The site on the bacterial penicillin-binding protein activator LpoB poses a mixed chemical problem. Its strands expose acidic, basic and small polar side chains among a few hydrophobic ones, so a helical minibinder must cover nonpolar surface while replacing the water around polar groups. All structures and outcomes here are computational predictions, not experimental measurements.

Target sequence: MKNKKLIISTLFMGTIFFAGCTHKPEYLPENSPKSSIVTMGIDRQDFEKAASDMAKSLLSSGALDKSGGGKSVVMMSDIVNDTTQRFDVKFLTKKLGIAILNSGKAILTSAVGTQRDDLAQDTRKLRNNDEFKKSTTIQKNTLYAPSLSLSGSILQRTAKANRDEQIVEYYFQLSLTDIKTGLVTWEDEVVIGKIGSNDTVTW

Starting binder, 77 residues: SEELQRLIERLADRAEALLDHMDERPWFNSEEARQGRRFYFLFKRAARTGSSDPRFREYVRRLGREFDRFSRYIRRQ

Predicted complex (target, then binder):
């Protein structure tokens, strides 16, 4: 009689159902209450709004249109952070670059600028590596130089709204510059204002 | 040129000072404030560009004259 030795199913059930102590990450849903929390500093929503508004302005302005057809080559340059926060402005340049490229009005170079792809340079070094068939390597004098530069600034201004509150304004500015001449051919600004008590403002 | 670069940097500094002046006073409207910021941004951009094209020098000088008129208008208010 050996009926009591087969109670193994309990161990199998017990271990699976107690992952309640695990700290598995969860995705933050788009437009959830947490994703819509407004802060006094620059946040993800601020970047997305600025990028969207400025991309629309640039694309509708005609500044990217090339006389006679074809597409200008744009370099994404630095965006100067003139605020009290440290953040990575590459999110803004990335969003702008996507909008420009998908518009079909211009192409982006990855060979120079803040969005540089080092592989464009690294793959050209293969011409001097005898392990590669030379006919499959990239020839000299094949990169396109940019004709336009897109650059910008983020400026913060702070003012007292009253004795106990401050207004903080963020000015997202972009400029399109003709590289040959240095003339600015388009510029625009997006303003994001926030108000809070002097005690809750992050500087 | 080095001379032009110093001019642009002084214009940017003056534009920033004008923004500070305007921030301290409640009677400037949003269009005046925006125009002040436009001068600041354009001078800051020009300082980073440094083009040798003759059209660039004329552009900077014209922008500087427009800024001088704007600055006088603002400071008289």

Each mutant is compared with the parent sequence, the best design up to that point. Mutated positions always belong to the binder.

## Position 40

Changing Y to F at position 40, in helix 2, makes predicted affinity far lower. The tyrosine hydrogen-bonds to target D82, whereas the mutant cannot be placed reliably on LpoB. Phenylalanine lacks only the hydroxyl, which suggests that this bond matters and the ring alone is insufficient. Y40 stays.

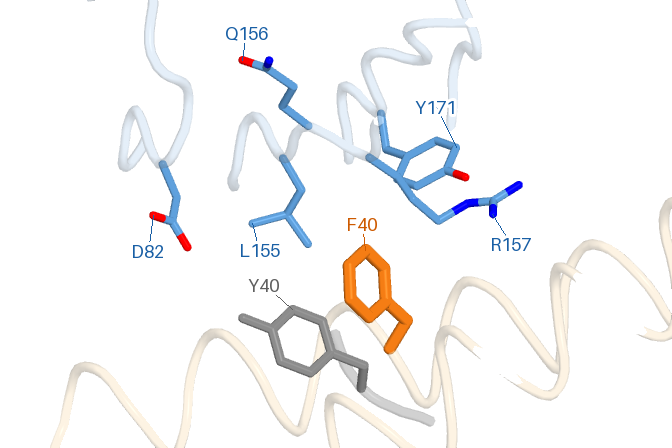
Y to F at position 40, with the old side chain gray, the new one orange and target residues, including D82 and L155, blue. Only one of the repeated predictions is pictured each time, with dashes for its possible hydrogen bonds; only those that persist from model to model count as bonds in the text.

## Positions 34 and 42

A mutant with R to L at position 34 and L to F at position 42, both in helix 2, ranks far worse. In the parent sequence, R34 forms salt bridges with target D188 and E189, and L42 rests against target V184. The mutant yields no convincing complex. Lost charge pairing or crowding by the larger ring could be responsible, and neither mutation is kept.

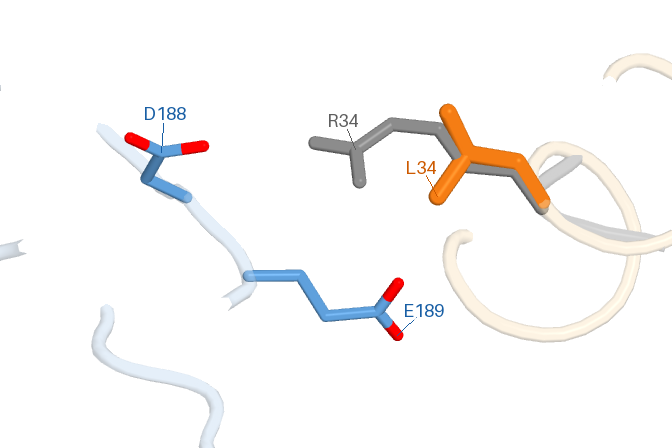
R to L at position 34, overlaid on the parent pose beside target D188 and E189.

## Positions 37 and 41

Together, R to K at position 37 and F to E at position 41 are predicted to diminish binding greatly. From helix 2, R37 lies against target Y171 and pairs with E189, while F41 covers target S153, L155 and Q173. The mutant's placement is uncertain. Lysine retains charge but loses the flat guanidinium group, and glutamate would be costly to bury, so either may contribute. Both are dropped.

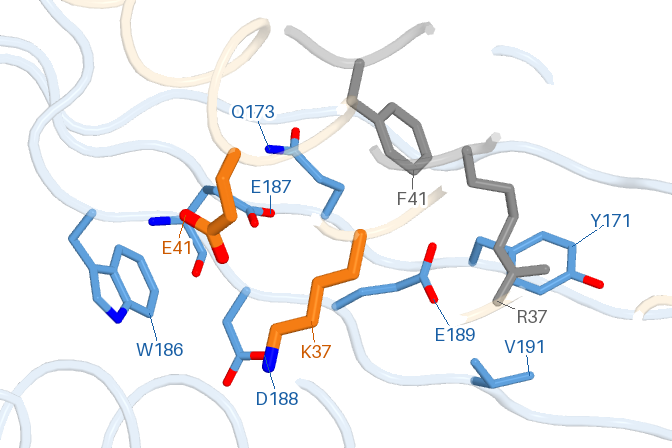
R to K at position 37 and F to E at position 41, overlaid on the parent pose near target Y171, Q173, E187 and E189.

## Position 45

The mutant with R to W at position 45, in helix 2, is far inferior by the score. Arginine hydrogen-bonds to target S149, S151 and T177; with tryptophan, no dependable binding mode emerges. A rigid indole with a single donor probably cannot serve this cluster of hydroxyls. R45 is retained.

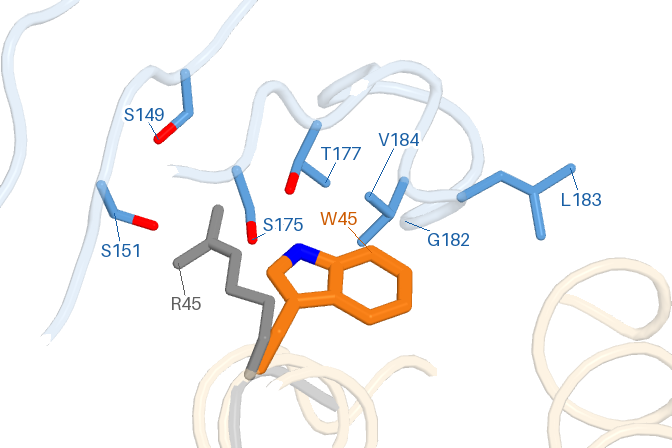
R to W at position 45, superimposed on the parent pose near target S149, S151 and T177.

## Position 48

Changing R to K at position 48 is expected to hurt badly. This helix 2 arginine leans on target V80, and the lysine mutant has no well-defined pose. The broader guanidinium group may pack better, but that contact hardly explains so large an effect. The parent sequence stands.

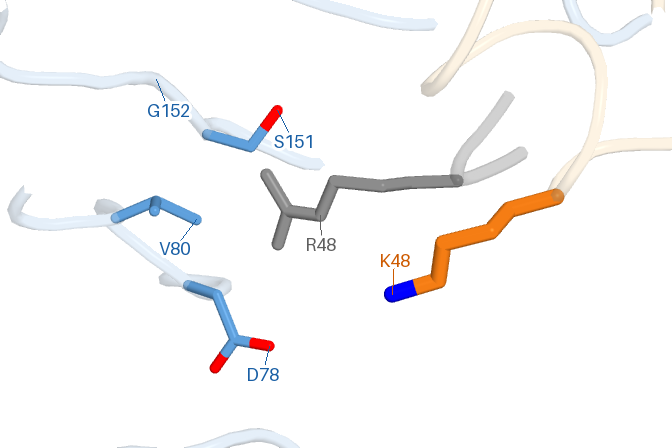
R to K at position 48, near target D78, V80 and S151.

## Position 20

With D to V at position 20, in helix 1, predicted affinity is much lower. Aspartate forms a salt bridge with target R157, and the mutant cannot be positioned with confidence. Valine offers no charge and is a poor helix former, either of which may matter. D20 remains.

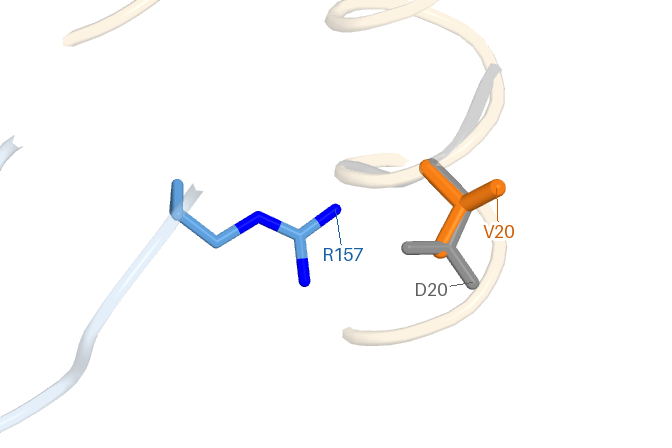
D to V at position 20, overlaid on the parent pose beside target R157.

## Position 38

The mutant with R to N at position 38, in helix 2, ranks much worse. Arginine lies along target E187 and pairs with its charge; the asparagine mutant has no reliable placement. A short, neutral amide presumably reproduces neither interaction, and R38 is kept.

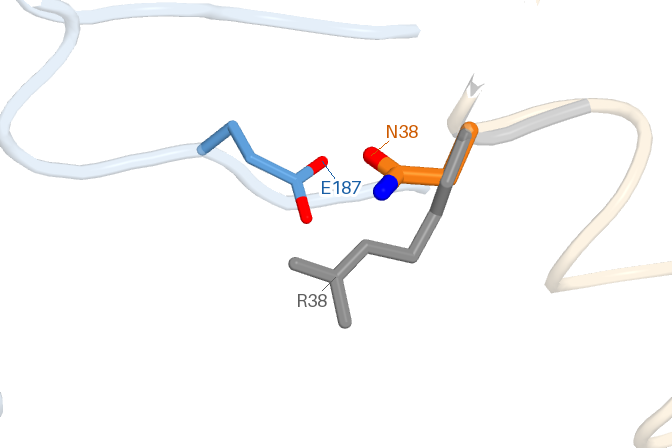
R to N at position 38, superimposed on the parent pose beside target E187.

## Positions 29 and 30

Combining N to S at position 29 with S to R at position 30 is predicted to boost binding greatly. These positions lie where a loop enters helix 2, and neither touches the target steadily before or after. Elsewhere, binder R45 loses its hydrogen bond to target S149, and binder R55 approaches the like-charged target K180.

These contacts do not explain the gain. Altered loop geometry or longer-range electrostatics might, but neither mutation can be credited alone. This mutant becomes the parent sequence.

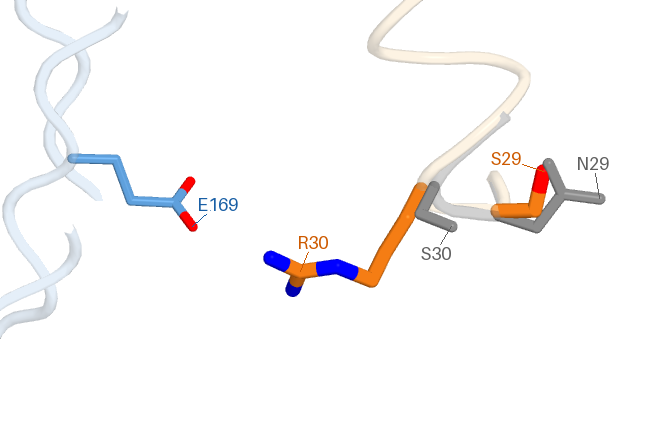
N to S at position 29 and S to R at position 30, shown with target E169.

## Positions 30 and 56

Reverting R to S at position 30 while changing F to N at position 56 makes predicted affinity far lower. R30 has no lasting target contact, whereas F56, in helix 3, lies over target G182. The mutant's binding mode is unresolved. Asparagine may cover the exposed glycine backbone less well than a ring, but the reversion could also contribute. Neither mutation is carried forward.

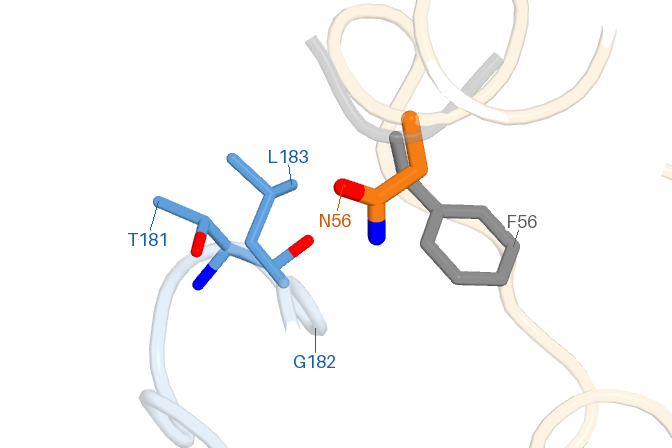
F to N at position 56, overlaid on the parent pose near target T181, G182 and L183.

## Positions 41 and 59

Pairing F to L at position 41 with Y to Q at position 59 is expected to hurt severely. F41 sits on the target's strands and Y59, in helix 3, meets target L183; the mutant gives no credible complex. Each mutation removes an aromatic ring, so poorer packing at either place is plausible. Both are discarded.

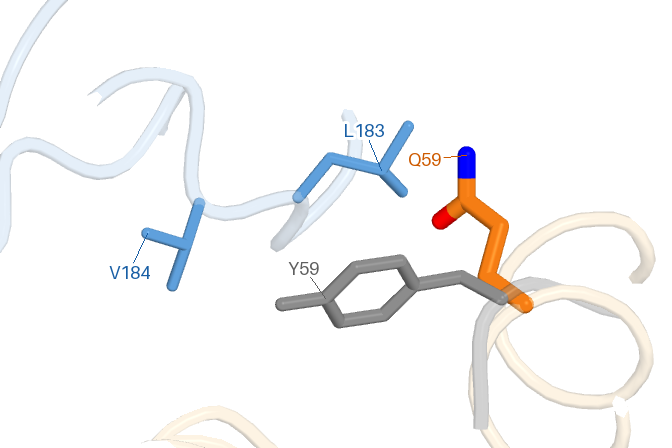
Y to Q at position 59, superimposed on the parent pose beside target L183 and V184.

## Positions 37 and 59

With R to A at position 37 and Y to Q at position 59, the mutant is far inferior by the score. The binder shifts on the target. A37 still touches target Y171 but loses the packing and salt bridge with E189. Q59 keeps contact with target L183 and adds a hydrogen bond to the backbone of V184. The new contacts apparently cannot offset the lost charge pair, the lost ring or both. The parent sequence is unchanged.

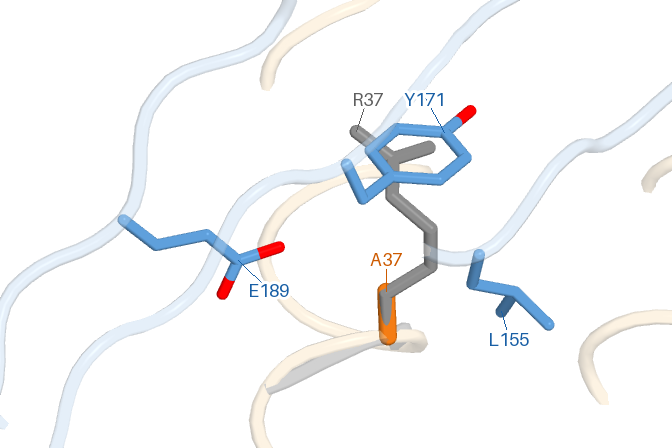
R to A at position 37, with the parent laid onto the new pose near target L155, Y171 and E189.

## Position 55

Changing R to E at position 55, in helix 3, gives a mutant that ranks better. Arginine sits near the positive target K180, whereas glutamate rests against target L183, so relief of repulsion is a likely reason. The pose also moves: binder L19 meets target R157 and binder D23 meets T158 and A159, while binder R37 loses its packing against E189. E55 joins the parent sequence.

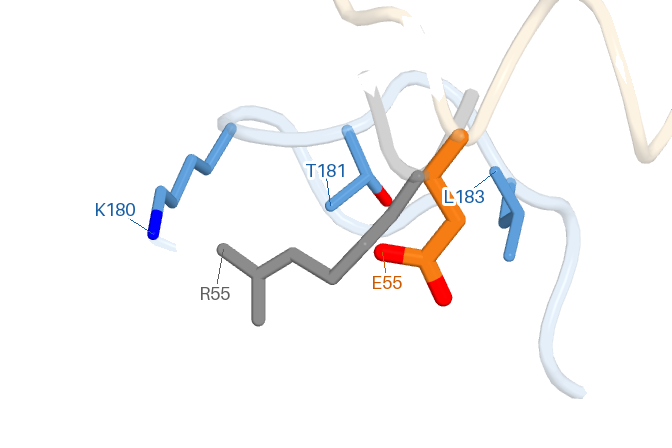
R to E at position 55, near target K180, T181 and L183.

## Position 59

On its own, Y to D at position 59 is predicted to diminish binding sharply. Tyrosine covers target L183, and the aspartate mutant cannot be placed dependably. A small, charged side chain probably suits leucine poorly. Both mutants containing Q59 fit a preference for the ring, although neither isolates it. Y59 stays.

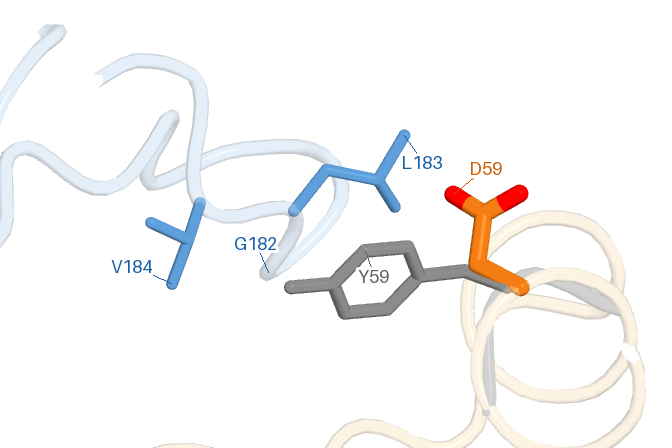
Y to D at position 59, overlaid on the parent pose near target G182, L183 and V184.

## Position 53

The mutant with D to T at position 53, in a loop, is superior by the score. Aspartate merely touches target T181, whereas threonine hydrogen-bonds to its backbone, which may steady the two loops against each other. Helix 2 also adjusts: R37 regains packing against target E189 and adds a backbone hydrogen bond with Q173, F41 trades target L155 for G152, and R45 leaves target V184. T53 is carried forward.

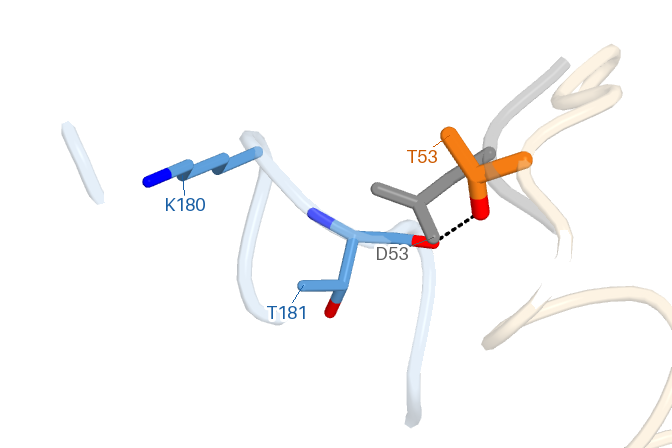
D to T at position 53, beside target K180 and T181.

## Positions 16 and 45

For E to Q at position 16 with R to N at position 45, predicted affinity is much lower. E16, in helix 1, only grazes target R157, while R45 hydrogen-bonds to target S151 and T177. The mutant's pose is uncertain. Asparagine may be too short to reach those hydroxyls, though Q16 could share the blame. Neither mutation is kept.

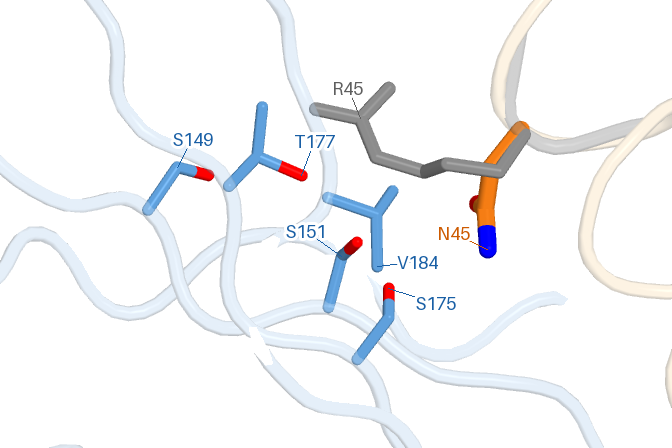
R to N at position 45, superimposed on the parent pose near target S149, S151 and T177.

## What the target wants

The best design overall carries S29, R30, T53 and E55, and ranks far better than the starting binder.

Final sequence: SEELQRLIERLADRAEALLDHMDERPWFSREEARQGRRFYFLFKRAARTGSSTPEFREYVRRLGREFDRFSRYIRRQ

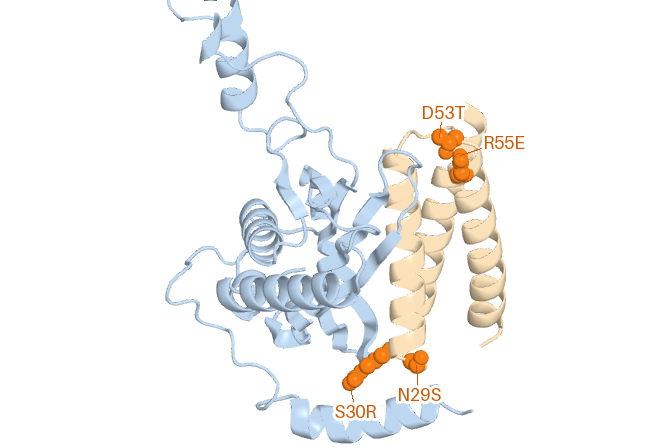
The final complex, with the target pale blue, the binder pale orange and side chains that differ from the start as orange spheres.

The predictions favor an interface centered on helix 2. Arginines at 34, 37 and 38 face the target's acidic E187 to E189, tyrosine at 40 offers a hydroxyl to target D82, and arginine at 45 reaches target S151 and T177. Among them, F41 and L42 supply nonpolar packing. Arginine is also preferred to lysine at 48, although it is not among the final contacts.

On one flank, aspartates at 20 and 23 pair with target R157. On the other, S51 and T53 hydrogen-bond to the backbone of target T181, and rings at 56 and 59 cover target G182 and L183. S29 and R30 are favored as a pair, for unclear reasons.

The predictions argue against positive charge near target K180, against removing the charges at 20 and 38 or the hydroxyl at 40, against a bulky ring at 45, and against an acid at 59. Preferences at 34, 37, 41, 42 and 56 are less certain, because they rest on double mutants.